Nanobody designs against a phage-related protein from Xanthomonadaceae

Target sequence: MSEILLFTVEEIFKLSGRPGPVLVPGILNKPSLPSIRIGTPIFIVTPSGDRIDTQIAGVEMINYGRMPLPDSPSAPIGLPSSLSKDQIPIGSKVYLTSTGGDRAGA

Starting nanobody, numbered sequentially along the chain: EVQLVESGGGLVQPGGSLTLSCAASGSSISKYTMAWYRQAPGKKRELVAGILSDGYAGDMDSVKGRFTISRDNAKNSVYLQMNSLRAEDTAVYYCAARDMWQGARQYWGQGTLVTVSS

The predicted pose of the binder on its target:
């Protein structure tokens, strides 16, 4: 069984008006990925191997203005306020939680 | 490709203020996440403030409430207002631009020195 890697954390911002840390680059919007939204369960594996189970608390929209949309734009994700940047080192890997609990998509 | 040139660094007394500027050329900054980093002697480069392409901005805990990043896309420029400066803020400050595509290149300026000393 393969884990679905969403991205590797390259930077973590604290943004005014956001409750928790914002992870960059974020989720690549590819046709092959399932729909990702606020509440989607994820887990984070730190470089030391620690696992953090959480959920997407925000999705940031990138403003491309008049430029053509890229084939695979990314969207930074916000985490709940219960998490801090100190818990999530650069290099942490962000995965989609595959268990969905009861059903993945019926 | 974007080129970034910082300016505005210098010597300032503790408690003072300074505004850094970052002028971009070669590409519009409107699509980039912009940030300021700093590197003190013997230390790793660290993020101090960031601003997304849509204007959402924030500073990091190391400068908690003392630094404000802003962008002016019409002037193709980014700024860092630094207030209540401390000796610990002494560093070379770098402007950075990141394209938000996964695997996208991050671009760096050459830096401007800020020295906080009495």
């Amino acid at each position: 069984m393969s884990e679905i890697l969403l991205f590797t954390v390259e930077e973590i911002f604290k943004l005014s008006g956001r409750p928790g840390p914002v992870l960059v680059p974020g989720i690549l919007n590819k046709p092959s990925l399932p729909s990702i939204r606020i509440g989607t369960p994820i887990f984070i594996v730190t470089p030391s191997g620690d696992r953090i189970d959480t959920q997407i608390a925000g999705v940031e929209m990138i403003n491309y203005g008049r430029m053509p949309l890229p084939d695979s734009p990314s969207a930074p994700i916000g985490l709940p306020s219960s998490l801090s940047k100190d818990q999530i080192p650069i290099g942490s890997k962000v995965y989609l939680t595959s268990t969905g609990g009861d059903r993945a998509g019926a | 490709e974007v080129q970034l040139v910082e300016s505005g660094g210098g010597l300032v007394q503790p408690g003072g203020s300074l505004t850094l500027s970052c002028a971009a050329s070669g590409s519009s900054i409107s699509k980039y996440t912009m940030a300021w980093y700093r590197q003190a002697p013997g230390k790793k480069r660290e993020l101090v403030a960031g601003i997304l392409s849509d204007g959402y901005a924030g500073d990091m805990d190391s400068v908690k409430g003392r630094f404000t990043i802003s962008r002016d896309n019409a002037k193709n420029s980014v700024y860092l207002q630094m207030n209540s400066l401390r000796a610990e803020d002494t560093a070379v400050y770098y402007c950075a631009a990141r394209d938000m595509w996964q695997g996208a290149r991050q671009y760096w300026g050459q830096g401007t020195l800020v020295t906080v000393s009495s």

All structures and binding outcomes here are computed predictions, with no measurements behind them.

1. The first design changes nanobody methionine 100 to serine and tryptophan 101 to glycine, both in CDR3. Met100 lies against target Val24, Pro25, Ile62 and Pro76 and makes a backbone hydrogen bond to Ser74, while Trp101 rests on target Pro70. Predicted binding trails far behind that of the parent, here the starting nanobody. No reliable complex emerges. Losing two large nonpolar side chains may remove too much packing, but their effects cannot be separated.

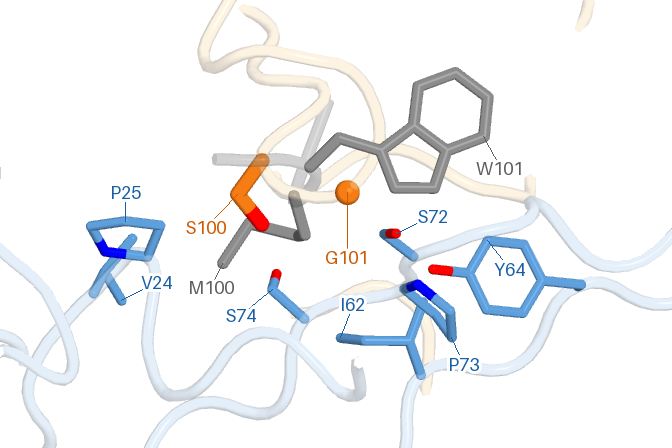
Methionine 100 to serine and tryptophan 101 to glycine near target Val24, Pro25 and Ile62, with old side chains gray, new ones orange and target residues blue. The close-ups each come from a single predicted structure, whose polar contacts are dashed; the description keeps to bonds found in a majority of the models.

2. Nanobody tryptophan 101 changes to serine alone, removing the ring that meets target Pro70. The modelled complex holds together much less tightly than the parent's. Its geometry is uncertain, but in these surroundings serine apparently cannot make up for the lost ring.

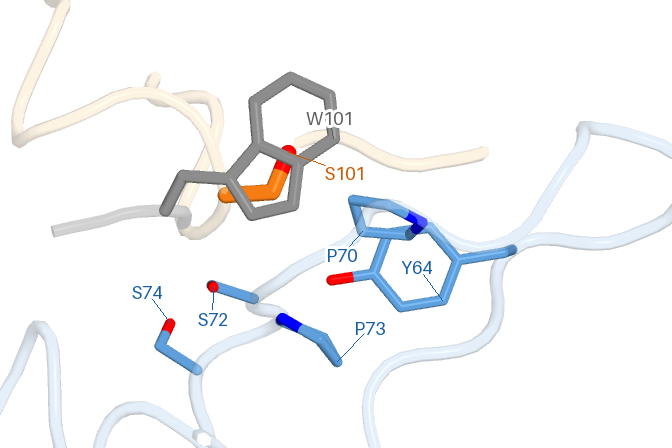
Tryptophan 101 to serine, beside target Tyr64, Pro70 and Ser72.

3. In CDR2, serine 53 changes to aspartate. The serine hydrogen bonds to the backbone of target Asn63. The interface is predicted to bind far worse. The nanobody finds no dependable placement, perhaps because aspartate cannot donate a hydrogen bond as serine does, and adds negative charge where nanobody Asp54 already sits close to target Glu60.

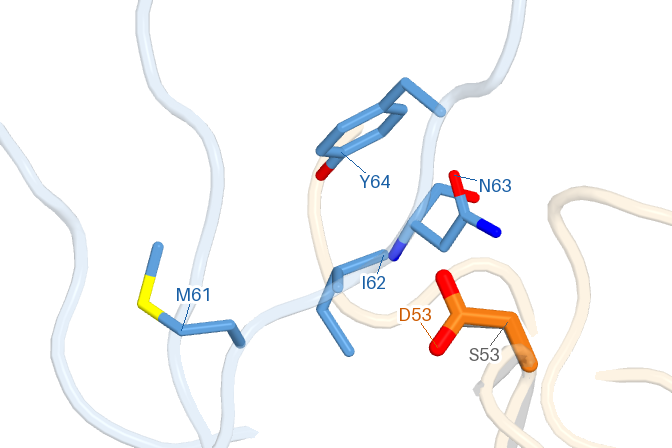
Serine 53 to aspartate, with target Ile62, Asn63 and Tyr64.

4. This design pairs glycine 50 to phenylalanine in CDR2 with methionine 100 to leucine in CDR3. Gly50 only grazes target Phe13 and Leu15, while Met100 covers the nonpolar patch around target Ile62. Versus the parent, the variant is expected to be much the weaker binder. Its contacts cannot be read with confidence. Crowding by the new ring is plausible, though either replacement could be responsible.

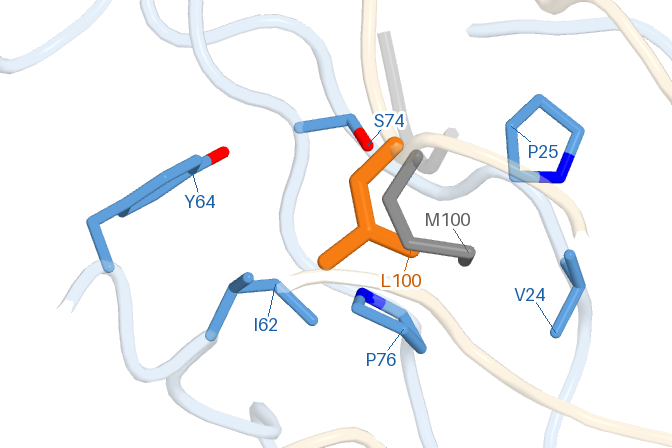
Methionine 100 to leucine, among target Val24, Pro25, Ile62 and Pro76.

5. Leucine 52 changes to histidine in CDR2, where the leucine sits against target Phe13, Leu15 and Glu60. Computed affinity comes out far behind the parent's. No trustworthy arrangement results, and a flat, polar imidazole is probably a poor substitute for leucine beside two hydrophobic target side chains.

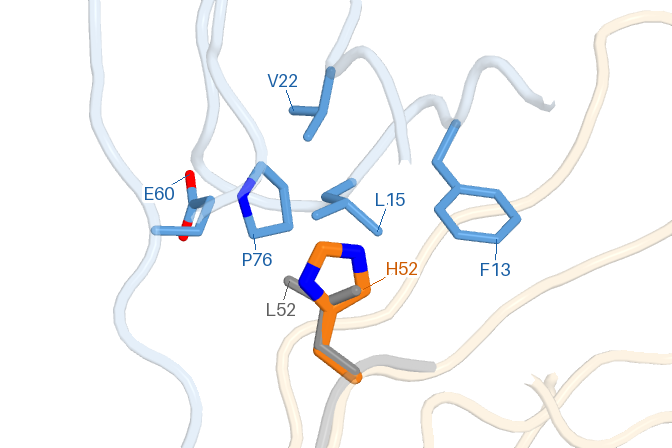
Leucine 52 to histidine, facing target Phe13, Leu15 and Glu60.

6. Nanobody methionine 100 changes to histidine, at the position touching target Val24, Pro25, Ile62, Ser74 and Pro76. Predicted binding resembles that of the parent, which is retained. His100 keeps the packing with target Pro25, Ile62 and Pro76 but loses Val24 and the Ser74 hydrogen bond. Meanwhile nanobody Arg98 reaches target Val24, and nanobody Trp101 reaches target Tyr64, so gains and losses may cancel.

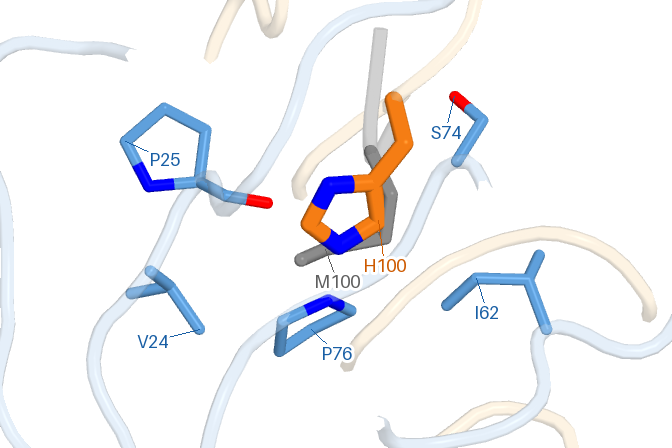
Methionine 100 to histidine, with target Pro25, Ile62 and Pro76.

7. Glutamine 102 changes to tryptophan in CDR3. The glutamine makes only glancing contact with target Leu6, Phe7, Thr8 and Leu28. The complex is predicted to be far less tight than the parent's. It has no well-defined structure, so poor accommodation of the bulky indole is only a possible explanation.

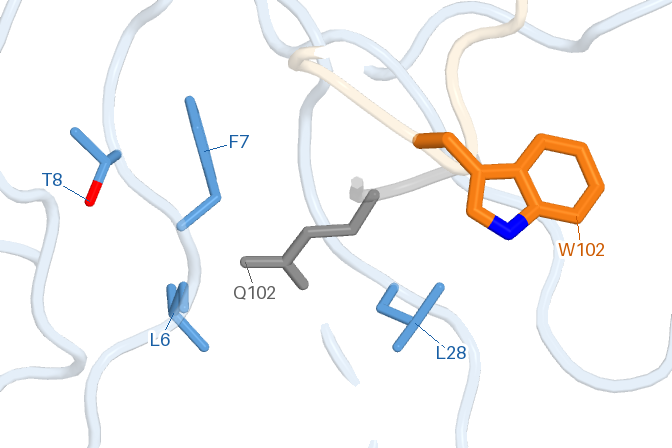
Glutamine 102 to tryptophan, near target Leu6, Phe7, Thr8 and Leu28.

8. Alanine 57 changes to glutamine in CDR2, where the main chain hydrogen bonds to that of target Ser16. The modelled interface binds much worse. No new contacts can be trusted. A backbone bond needs no particular side chain, but the longer glutamine may hinder the close approach it requires.

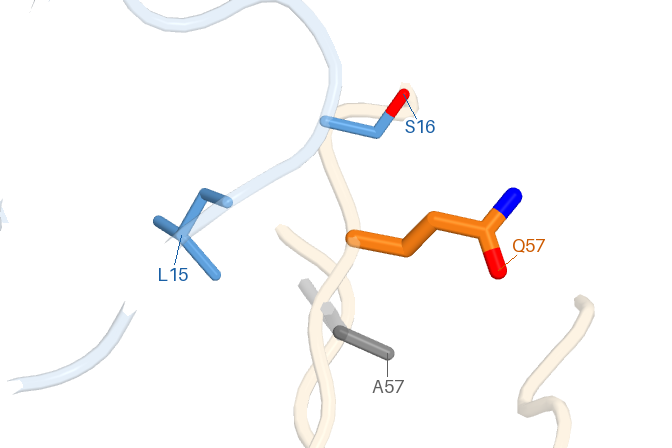
Alanine 57 to glutamine, alongside target Leu15 and Ser16.

9. Nanobody glycine 50, in light contact with target Phe13 and Leu15, changes to histidine. Against the parent, this variant is predicted to be by far the weaker binder. It settles into no clear binding mode. Both rings tried here accompany large losses, which suggests that there is little room for a side chain.

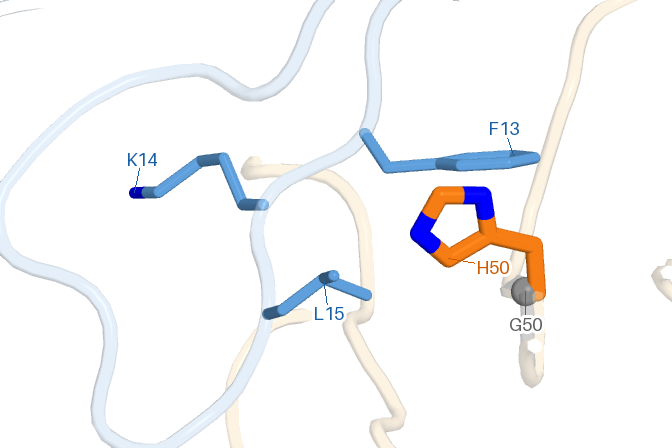
Glycine 50 to histidine, next to target Phe13, Lys14 and Leu15.

10. Nanobody leucine 52 changes to isoleucine, altering the shape presented to target Phe13, Leu15 and Glu60. Expected affinity falls far short of the parent's. The placement is unreliable. Because isoleucine keeps leucine's size and hydrophobicity but branches nearer the backbone, the position seems to select for shape as well as nonpolar character.

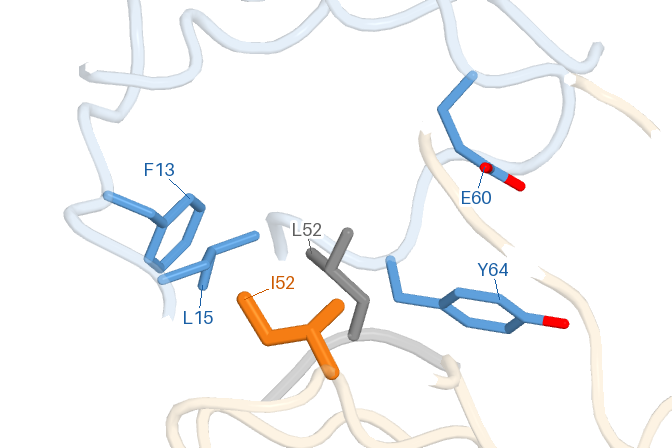
Leucine 52 to isoleucine, with target Phe13, Leu15, Glu60 and Tyr64.

11. Glycine 58 changes to isoleucine in CDR2. The glycine just brushes target Lys14, Leu15 and Ser16. Computed binding lags far behind the parent's. No convincing complex forms, possibly because a branched side chain disturbs the neighbouring backbone bond between nanobody Ala57 and target Ser16.

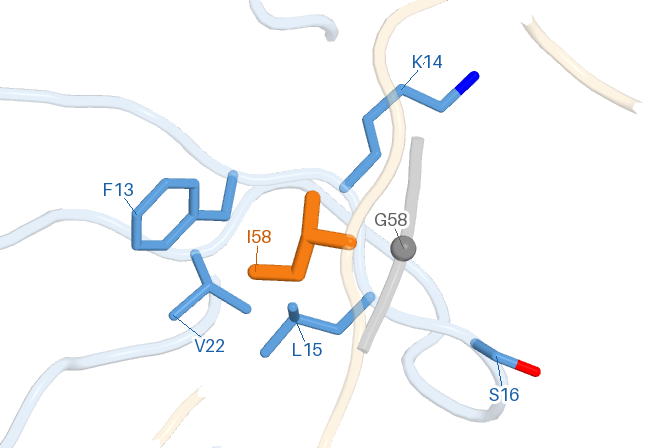
Glycine 58 to isoleucine, beside target Lys14, Leu15 and Ser16.

12. Tyrosine 56 changes to methionine in CDR2, where the tyrosine leans on target Arg18. The modelled complex is tighter than the parent's, and this design becomes the parent. Met56 keeps the contact with target Arg18 and adds Leu15 and Gly17. Its flexible, nonpolar chain probably follows this target loop more closely than a rigid ring can.

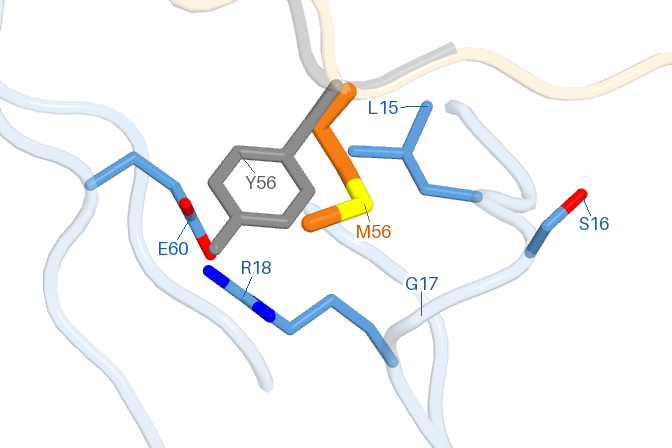
Tyrosine 56 to methionine, with target Leu15, Gly17 and Arg18.

13. Arginine 98 changes to isoleucine in CDR3. In the parent, the arginine forms a salt bridge with target Glu10 and touches Val24. The interface is expected to bind far worse. Although the resulting geometry is unresolved, a short, neutral side chain cannot keep the salt bridge, which is the likely cost.

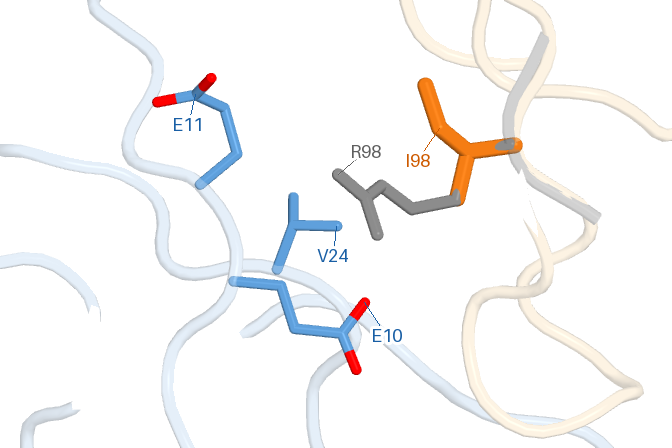
Arginine 98 to isoleucine, near target Glu10, Glu11 and Val24.

14. This design combines lysine 31 to glycine in CDR1 with tryptophan 101 to serine in CDR3. Lys31 scarcely reaches target Met67, and Trp101 covers target Pro70. Versus the parent, the variant is modelled as a much weaker binder. It has no dependable orientation. The serine alone gives a large predicted loss in design 2, so the glycine's share is unknown.

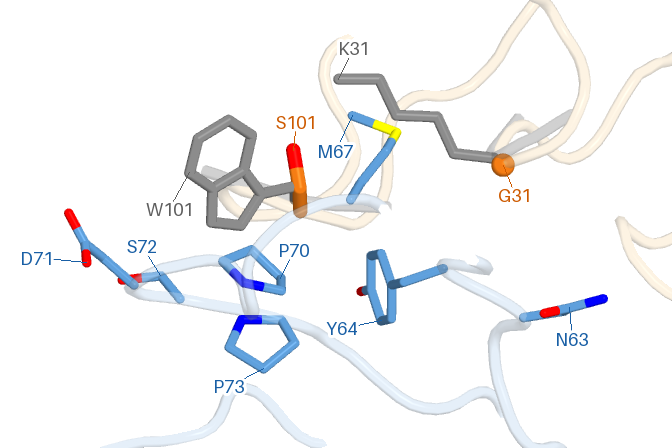
Lysine 31 to glycine and tryptophan 101 to serine, with target Tyr64, Met67 and Pro70.

15. Alanine 104 changes to leucine in CDR3, where the alanine's methyl group meets target Pro25. Predicted affinity comes out far below the parent's. The new contacts are uncertain, but alanine may already fill the available space, leaving leucine to push the loop away.

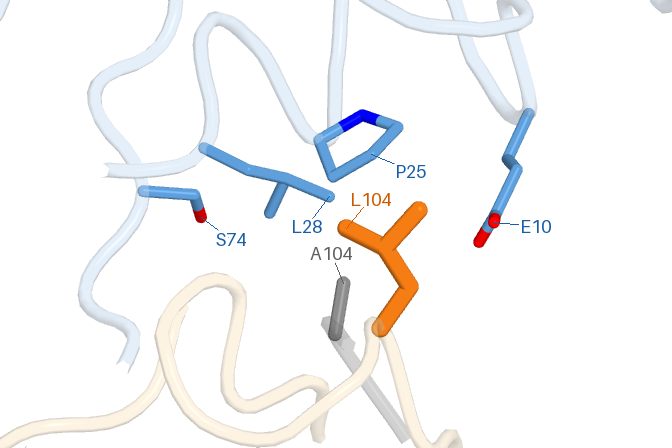
Alanine 104 to leucine, among target Glu10, Pro25 and Leu28.

16. Nanobody lysine 31 to glycine comes with aspartate 99 to leucine in CDR3. Lys31 skims target Met67, and Asp99 has no persistent target contact. Modelled binding trails the parent's by a wide margin. No reliable structure results, and the parent's contacts do not explain the loss. Either replacement might alter the shape of its loop.

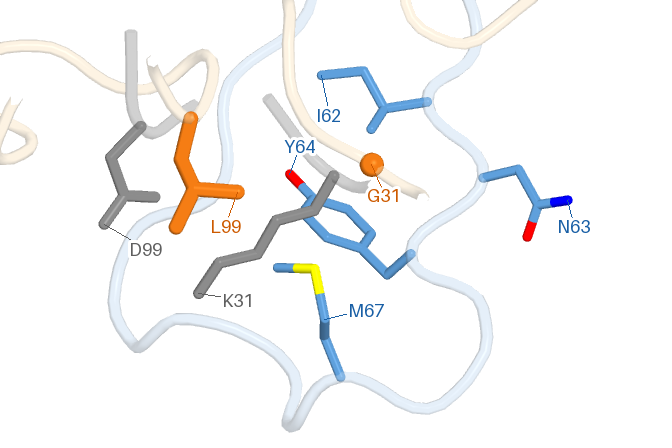
Lysine 31 to glycine and aspartate 99 to leucine, with target Ile62, Asn63, Tyr64 and Met67.

17. Nanobody tryptophan 101 changes to serine alone, now in the parent carrying Met56, again taking the ring off target Pro70. The complex is computed to be much less tight than the parent's. Its arrangement is uncertain, as in design 2, so Met56 apparently does not offset this replacement.

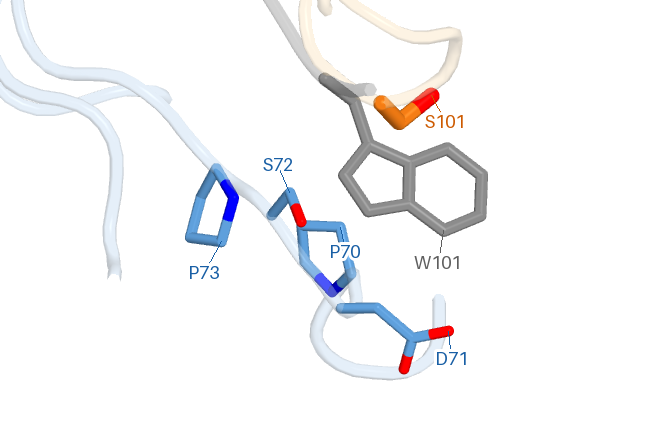
Tryptophan 101 to serine, by target Pro70, Asp71, Ser72 and Pro73.

18. Threonine 33 to isoleucine in CDR1 accompanies tryptophan 101 to serine in CDR3. Thr33 contacts target Phe13, and Trp101 contacts target Pro70. The interface is predicted to bind better, and both replacements pass into the new parent. Ile33 stays against target Phe13, while Ser101 touches target Tyr64 and Pro70. Only Ile33 separates this design from design 17, so it accounts for the difference when Ser101 is present. Exchanging a hydroxyl for more hydrocarbon probably suits the phenyl ring, anchoring the nanobody well enough to do without the tryptophan.

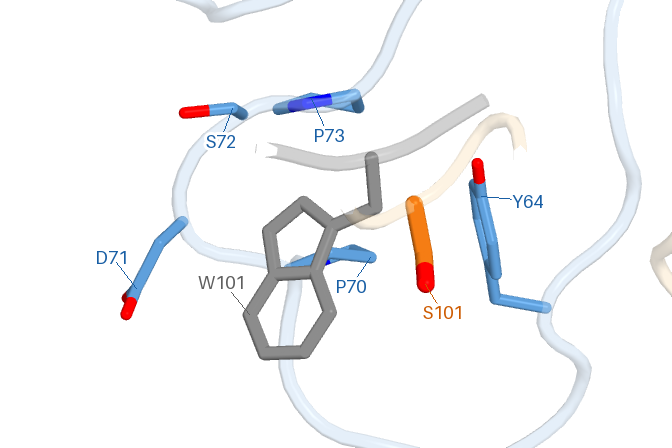
Tryptophan 101 to serine, with target Tyr64, Pro70 and Ser72.

19. Nanobody serine 101, which lies against target Tyr64 and Pro70, changes to glycine. Versus the parent, the variant is expected to be the stronger binder, and it is carried forward. Gly101 trades that packing for a main-chain hydrogen bond with the backbone of target Ser72. Nanobody Lys31 gains contact with target Ile62 and a hydrogen bond to the Asn63 backbone, while nanobody Met100 leaves target Pro25. Glycine's conformational freedom may let CDR3 align its backbone with the target loop.

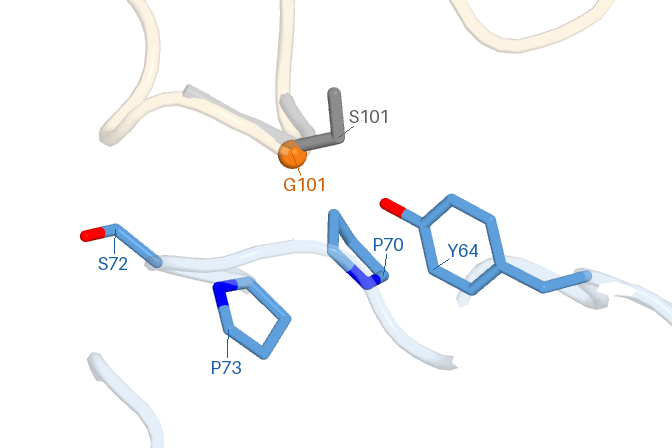
Serine 101 to glycine, near target Tyr64, Pro70, Ser72 and Pro73.

Design 19 is the best overall, with a confidently modelled interface and far better predicted binding than the starting nanobody. It carries threonine 33 to isoleucine, tyrosine 56 to methionine and tryptophan 101 to glycine.

Final sequence: EVQLVESGGGLVQPGGSLTLSCAASGSSISKYIMAWYRQAPGKKRELVAGILSDGMAGDMDSVKGRFTISRDNAKNSVYLQMNSLRAEDTAVYYCAARDMGQGARQYWGQGTLVTVSS

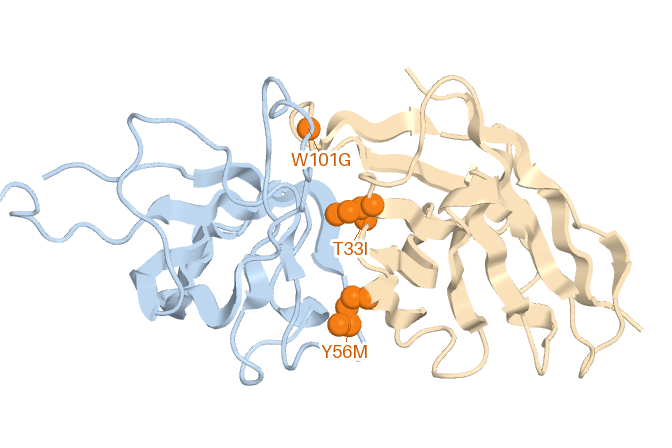
The whole final complex, with the target pale blue, the nanobody pale orange and side chains that differ from the start as orange spheres.

The predictions favor a binder that covers target Phe13 and Leu15 with closely fitting nonpolar side chains. On the nanobody, that means isoleucine at 33, leucine specifically at 52 and flexible methionine at 56, supported by Ala35 and Leu47. Around this core they favor keeping the polar pairs: nanobody Arg98 with target Glu10, nanobody Asp61 with target Lys14, and nanobody Tyr37 with target Glu11, though only the first is tested by replacement. Nanobody position 100 suits a side chain that can lie against target Ile62 and Pro76, with histidine about matching methionine in the starting background.

The models also favor close backbone pairing, through nanobody Ala57 with target Ser16 and nanobody Gly101 and Gly103 with target Ser72. A small residue at 101 is favored only in designs that also carry Ile33. On the nanobody, the predictions argue against added bulk at 50, 57, 58, 102 and 104, a negative charge at 53, and loss of the positive charge at 98.